The target is a Crp/Fnr family transcriptional regulator from Cyanobacteriota.

Target sequence: MTVSSANVPAIAIEAIVQRIFAFRQITPLDRRLLKSAMLSANRLNEKDRCQINRVHQGIQDGLILVVE

Starting nanobody, numbered sequentially along the chain like the target: QVQLQESGGGLVQPGGSLRLSCAASGFTSRNYIIGWFRQAPGKEREFVAASISSLGNTNYADSVKGRFTISTDNAKNTVYLQMNSLNSGDTAVYYCAATDNPFVSANLASNYNYWGQGTQVTVSS

Computed backbone of the complex, before any changes:
């Protein structure tokens, strides 16, 4: 199931991150959505950067399972 | 073509400092992990430190926390590893590695697609 990311707002990143932590997993869809948001250069504000950093740290700490 | 080149290795006395550099080129995205690994003779390659070049997020192995600092110069596509308070357990070949998947465990060598040739760090007794 693919979500169009052409106009994904900054608020959507927080919702994606919350779901990742709730399920303690990051899926291929989650990774595509976050990557798309990161590539939208001038739209990654400090709050969203912190949320993405939480995901990276959660993966490194073993709190989030990377699902393939 | 992604290319990684380490430099800055050498011989250093216990308690000394050394700064390693990893020059990266050929990436098509700014969202990648650059990590440092090391391998001592007769041992498996082990994780040292990593950063995500576009976000500045860093991660360290417990054995180097407080002594090593990773930093980046995004304008030069270069990652630095400042190594302080070196001891004999730090003697190894240090490798720079990279992956273009920013959402993987940085401490697993199997997640890295690109590797440099390595630079020798020797802490003499």
């Amino acid at each position: 199931m693919t979500v169009s990311s052409a106009n994904v707002p900054a608020i959507a990143i927080e919702a994606i991150v919350q779901r990742i932590f709730a399920f303690r997993q990051i899926t291929p869809l989650d990774r595509r959505l976050l990557k798309s948001a990161m590539l939208s250069a001038n739209r990654l504000n400090e709050k969203d950067r912190c949320q993405i950093n939480r995901v990276h740290q959660g993966i490194q700490d073993g709190l989030i399972l990377v699902v393939e | 073509q992604v290319q990684l080149q380490e430099s800055g290795g050498g011989l250093v006395q216990p308690g000394g400092s050394l700064r390693l550099s990893c020059a990266a080129s050929g990436f098509t995205s700014r969202n990648y992990i650059i990590g440092w690994f090391r391998q001592a003779p007769g041992k498996e390659r082990e994780f040292v430190a990593a950063s995500i070049s576009s976000l500045g997020n860093t991660n360290y192995a417990d054995s180097v926390k407080g002594r090593f600092t990773i930093s980046t110069d995004n304008a030069k596509n270069t990652v630095y590893l400042q190594m302080n308070s070196l001891n004999s357990g730090d003697t190894a070949v240090y490798y720079c590695a990279a992956t273009d998947n920013p959402f993987v465990s940085a401490n697993l060598a199997s997640n890295y697609n690109y590797w440099g040739q390595g630079t020798q760090v020797t802490v003499s007794s």

All structures and binding outcomes here are computer predictions, and none has been measured in the lab.

The first design changes F to R at position 103, in the binder's CDR3, and predicted affinity is lower. F103 sits among the target's I26, L34, M38, I52, V55 and I59, a largely hydrophobic pocket. With arginine, the complex cannot be modelled reliably, probably because a charge is costly to bury there. The starting sequence remains the template, the best design so far and the base for the next edit.

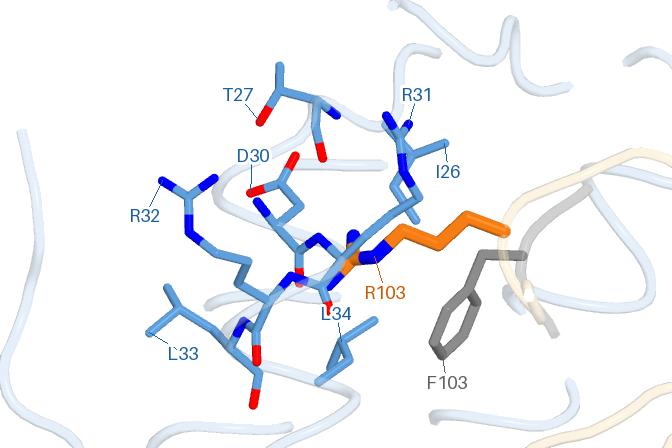
F to R at position 103, laid onto the earlier design's pose near target I26, R31 and L34, with the old side chain gray, the new one orange and target residues blue. The close-ups each come from a single predicted structure, whose polar contacts are dashed; the description keeps to bonds found in a majority of the models.

The next design makes two CDR3 edits, S to P at position 105 and A to V at position 106. The modelled interface improves. Proline rests against target I59, which serine only grazed, while valine keeps the backbone hydrogen bond to target Q60 and adds side-chain contact with it. Binder D100 also gains a backbone hydrogen bond to target K35. Closer packing and a stiffer loop may both help, though neither edit is tested alone. Both enter the template.

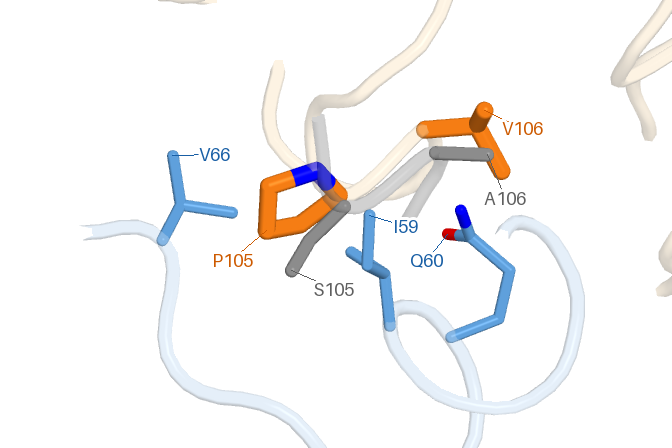
S to P at position 105 and A to V at position 106, with target I59, Q60 and V66.

In CDR2, N to S at position 57 gives higher predicted affinity. The asparagine hydrogen-bonded to target N53, whereas the shorter serine bonds to target H56 and Q57. Elsewhere, binder L55 now touches target H56, and binder D100 forms a salt bridge with target K35. A small polar residue seems to let the loop settle more closely against this helix. The serine is carried forward.

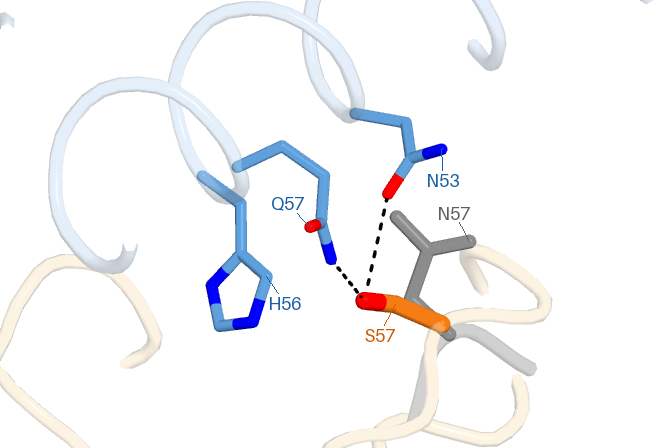
N to S at position 57, with target N53, H56 and Q57.

Pairing L to F at position 55 in CDR2 with D to N at position 100 in CDR3 is predicted to be damaging. The ring reaches target L44 and R49 but gives up leucine's contacts with N53 and H56. The neutral asparagine hardly meets target K35, losing both the salt bridge and the backbone bond, and binder S57 loses its hydrogen bonds too. Either edit could be responsible, and neither is kept.

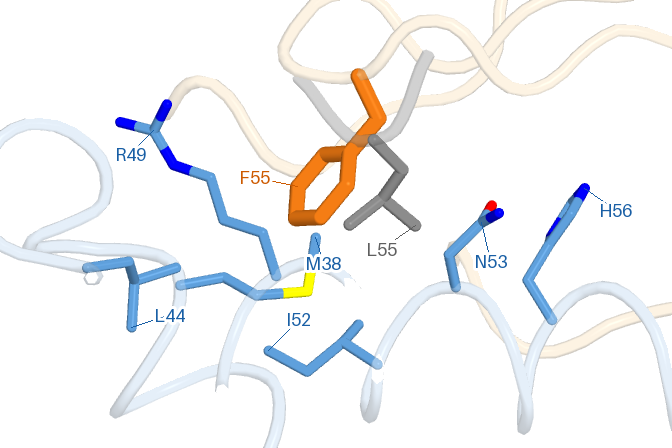
L to F at position 55, with target M38, L44, R49, I52, N53 and H56.

With D to T at position 100 and F to V at position 103, predicted affinity is much lower. No dependable binding arrangement emerges. Threonine removes the charge that paired with target K35, and valine is probably too short to fill the hydrophobic pocket, but this design cannot separate the two effects. The template stands.

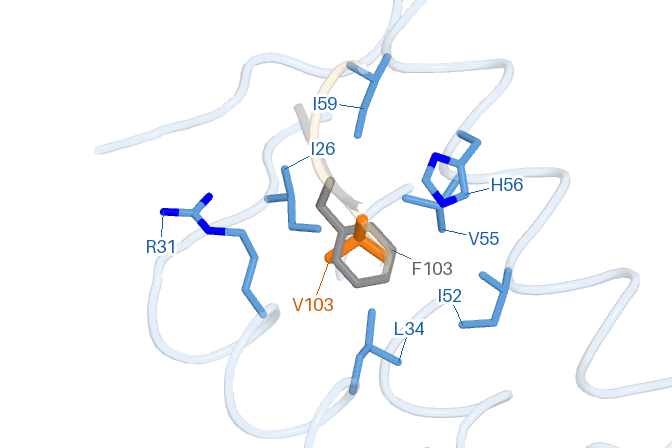
F to V at position 103, with target I26, L34, I52, V55 and I59.

The modelled interface deteriorates sharply with L to Y at position 55. Tyrosine still touches target M38, I52 and H56, and trades N53 for R49. Meanwhile, binder S57 loses its hydrogen bonds and binder P102 loses contact with target M38. As in the design with phenylalanine here, a bulky ring may be displacing neighbouring residues. Leucine stays.

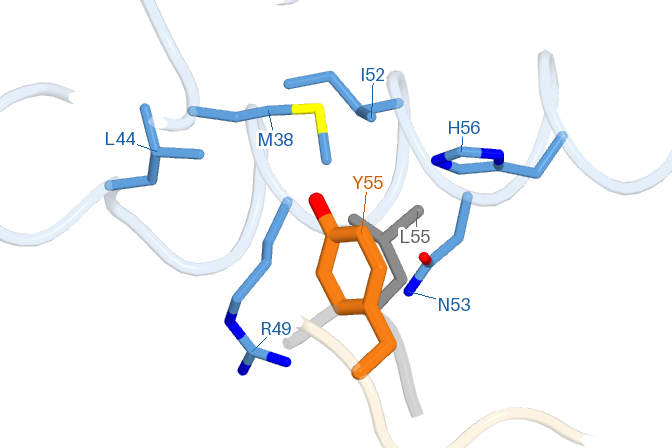
L to Y at position 55, with target M38, R49, I52, N53 and H56.

Changing F to W at position 103 lowers predicted affinity. Tryptophan occupies much the same pocket, reaching target H56 but no longer I52. The hydrogen bonds from binder S57 disappear, as does the backbone bond from binder D100. The pocket appears to admit the larger ring only at a cost to the surrounding fit, and the template keeps phenylalanine.

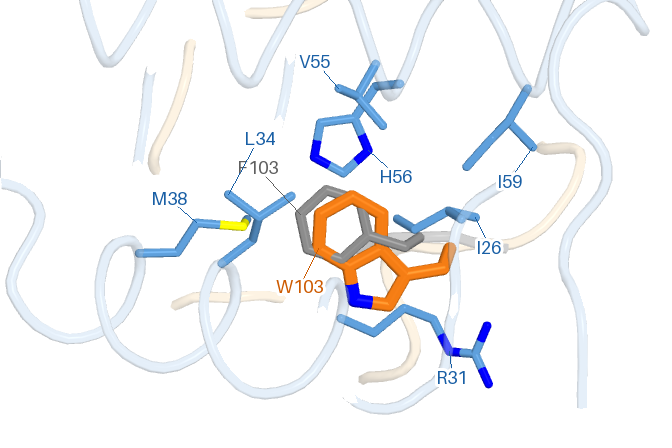
F to W at position 103, with target I26, R31, L34, M38, V55, H56 and I59.

Next door in CDR3, P to L at position 102 is predicted to be tolerated. Like proline, leucine lies against target M38 and makes a backbone hydrogen bond to H56, suggesting that the proline ring itself is dispensable. Binder L55 and S57 lose some contacts without a clear penalty. With nothing gained, the template is unchanged.

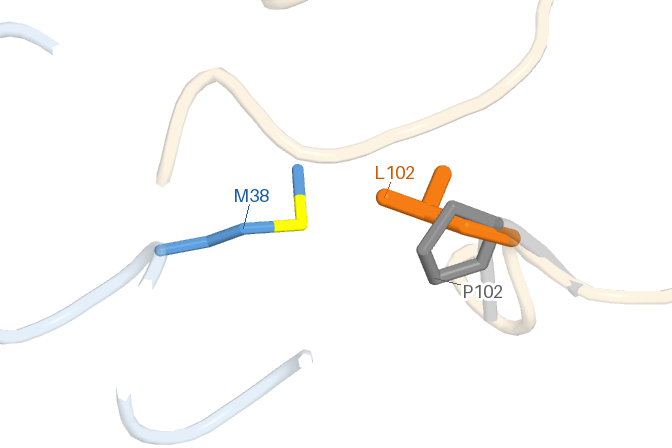
P to L at position 102, with target M38.

At the same site, P to T at position 102 makes the modelled interface deteriorate. Threonine only brushes target K35 and H56, losing the M38 contact and the backbone bond. The binder's S57 hydrogen bonds and D100 salt bridge also go. A polar hydroxyl is plausibly a poor neighbour for the greasy methionine, and the edit is dropped.

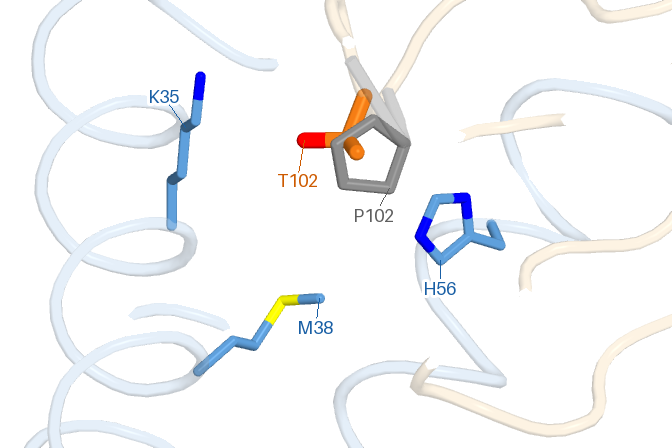
P to T at position 102, with target K35, M38 and H56.

The following design combines R to T at position 30 in CDR1 with V to P at position 104 in CDR3. Predicted affinity falls steeply. Neither residue at position 30 has a lasting contact with the target. V104, however, made a backbone hydrogen bond to target Q60, while proline only skims I59, and the bonds from binder S57 are lost too. Proline lacks a backbone NH and restricts loop shape, making it the likelier cause, although the edits are not separated. Both are discarded.

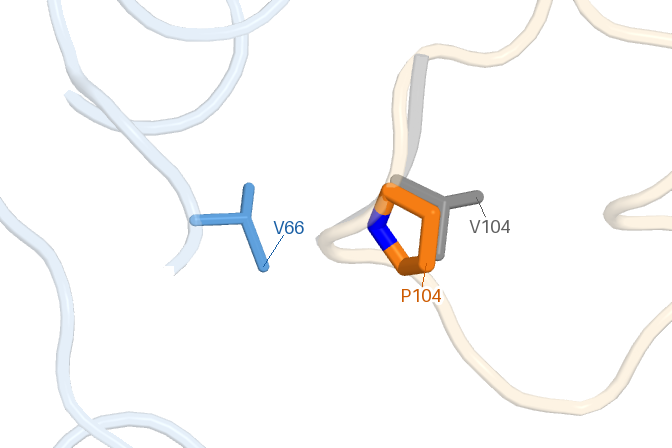
V to P at position 104, with target V66.

On its own, F to A at position 103 is predicted to be severely damaging. The binder no longer has a reliably modelled position on the target. Alanine's methyl group would leave the pocket around target L34, V55 and I59 mostly empty. Together with the other replacements here, this points to F103 as the anchor, and it stays.

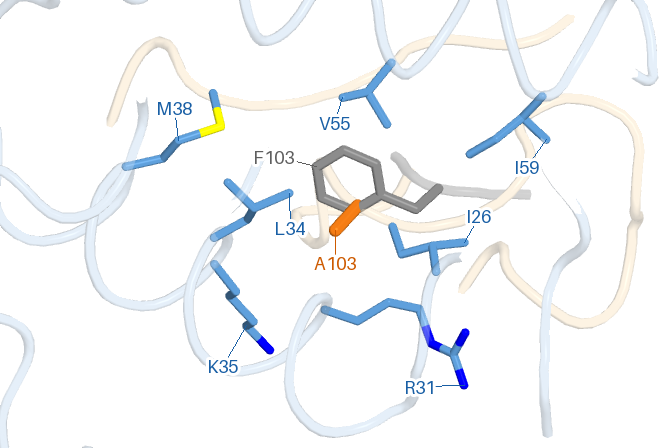
F to A at position 103, with target I26, L34, M38, V55 and I59.

Predicted affinity is essentially unchanged by P to V at position 102. Valine preserves the contact with target M38 and the backbone bond to H56, although binder S57 loses its hydrogen bonds. Valine is shaped much like threonine, with a methyl in place of the hydroxyl, so the comparison suggests that this site prefers a nonpolar side chain. The template retains proline.

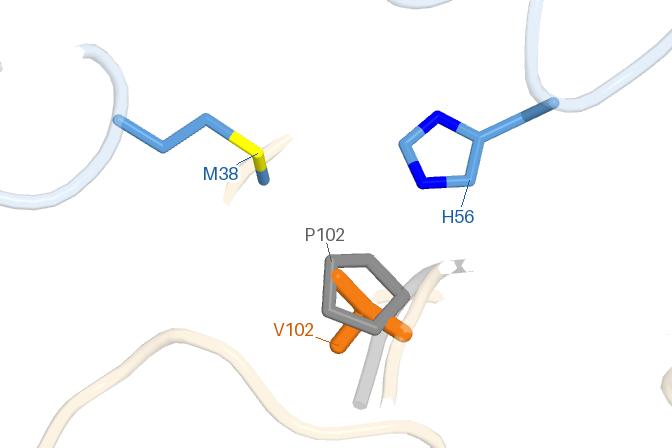
P to V at position 102, with target M38 and H56.

A design with D to Y at position 100 leaves the modelled interface about as good as before. Tyrosine has no persistent target contact, so the salt bridge and backbone bond to K35 vanish. Binder N31 gains a hydrogen bond to the backbone of target M38, and binder F103 picks up K35, which may compensate. The salt bridge therefore looks optional, but tyrosine offers no advantage and is not adopted.

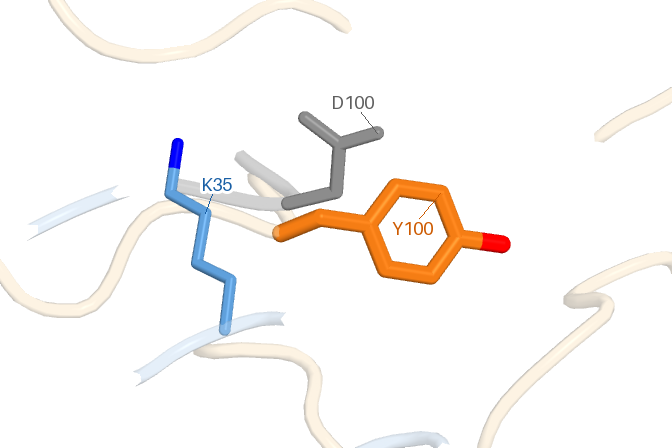
D to Y at position 100, with target K35.

Back in CDR2, I to K at position 52 gives far lower predicted affinity. Both side chains touch target H56, but with lysine the hydrogen bonds from binder S57 and the backbone bond from binder V104 to target Q60 are lost. A long, charged residue replacing a compact hydrophobic one may unsettle both loops. Isoleucine remains.

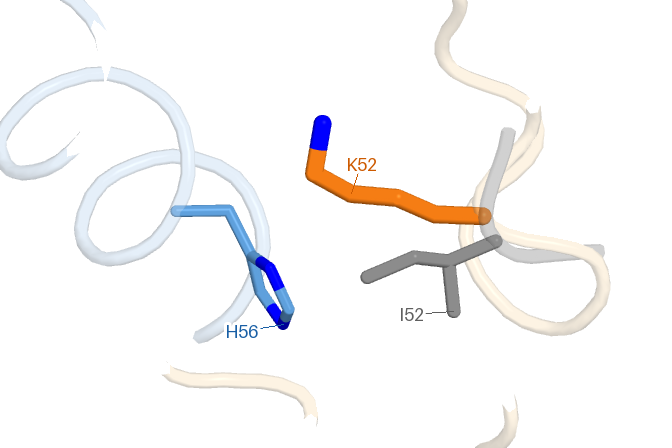
I to K at position 52, with target H56.

In CDR3, N to D at position 101 is predicted to be advantageous. The asparagine had no stable partner on the target, whereas aspartate forms a salt bridge with target R31, at the edge of the pocket holding F103. The edit adds a complementary charge with almost no change in size, which probably explains the gain. It joins the template.

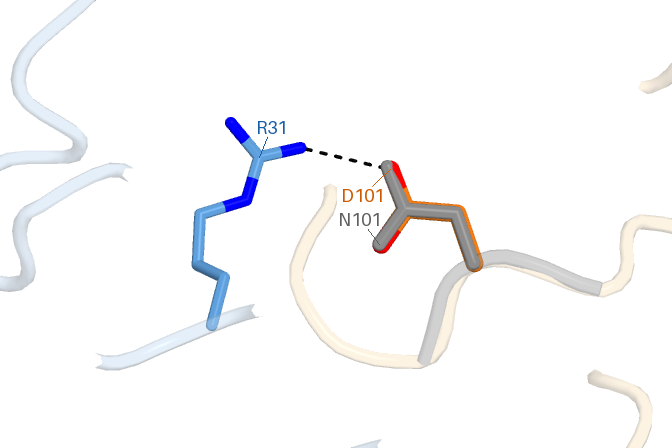
N to D at position 101, with target R31.

Changing S to E at position 53 in CDR2 makes little difference to predicted affinity. Neither residue engages the target consistently, and binder S57 loses its bond to target H56 at no evident cost. The new charge seems to have no partner within reach, and the template keeps serine.

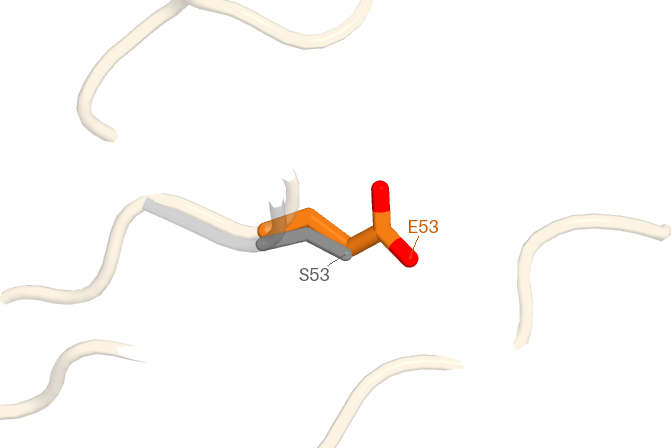
S to E at position 53, with no target residue close enough to be drawn.

With N to R at position 59, also in CDR2, the modelled interface deteriorates. Arginine retains the hydrogen bond to target Q57 and the contact with Q60, and even adds a salt bridge to D61. These contacts do not account for the decline. The edit is not kept.

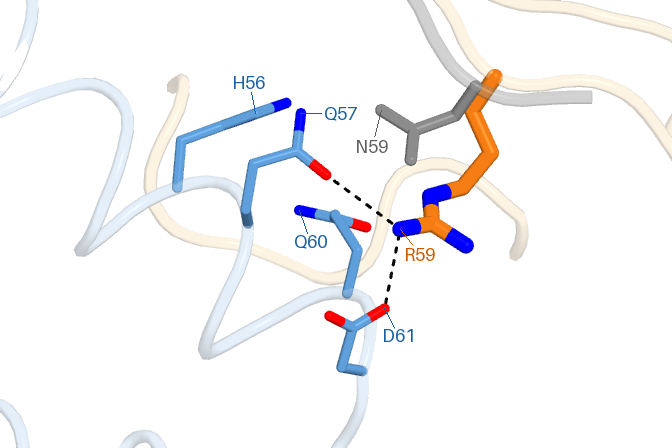
N to R at position 59, with target H56, Q57, Q60 and D61.

The best design overall carries N to S at position 57, N to D at position 101, S to P at position 105 and A to V at position 106. Its predicted affinity is much higher than that of the starting nanobody, and its interface is modelled with confidence.

Final sequence: QVQLQESGGGLVQPGGSLRLSCAASGFTSRNYIIGWFRQAPGKEREFVAASISSLGSTNYADSVKGRFTISTDNAKNTVYLQMNSLNSGDTAVYYCAATDDPFVPVNLASNYNYWGQGTQVTVSS

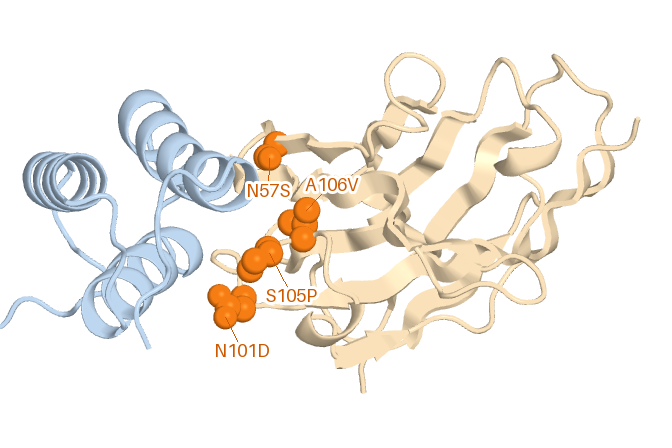
The whole final complex, with the target pale blue, the binder pale orange and the side chains that differ from the start as orange spheres.

Above all, the predictions favor phenylalanine at binder position 103, filling the pocket lined by target I26, L34, M38, I52, V55 and I59. Around that anchor, they favor a nonpolar residue at 102 against target M38 and aspartate at 101 facing target R31. Binder V104 supplies a backbone bond to target Q60, and P105 and V106 together cover target I59 and Q60. The salt bridge from binder D100 to target K35 appears replaceable.

In CDR2, the predictions favor aliphatic I52 and L55 against target H56, a small polar serine at 57, and asparagine over arginine at 59. They disfavor a smaller, larger or charged residue at 103, threonine at 102, lysine at 52, tyrosine and possibly other rings at 55, and probably proline at 104. Added charge is predicted to help at 101, where it meets a partner with little change in shape, but a new salt bridge alone does not guarantee a better design.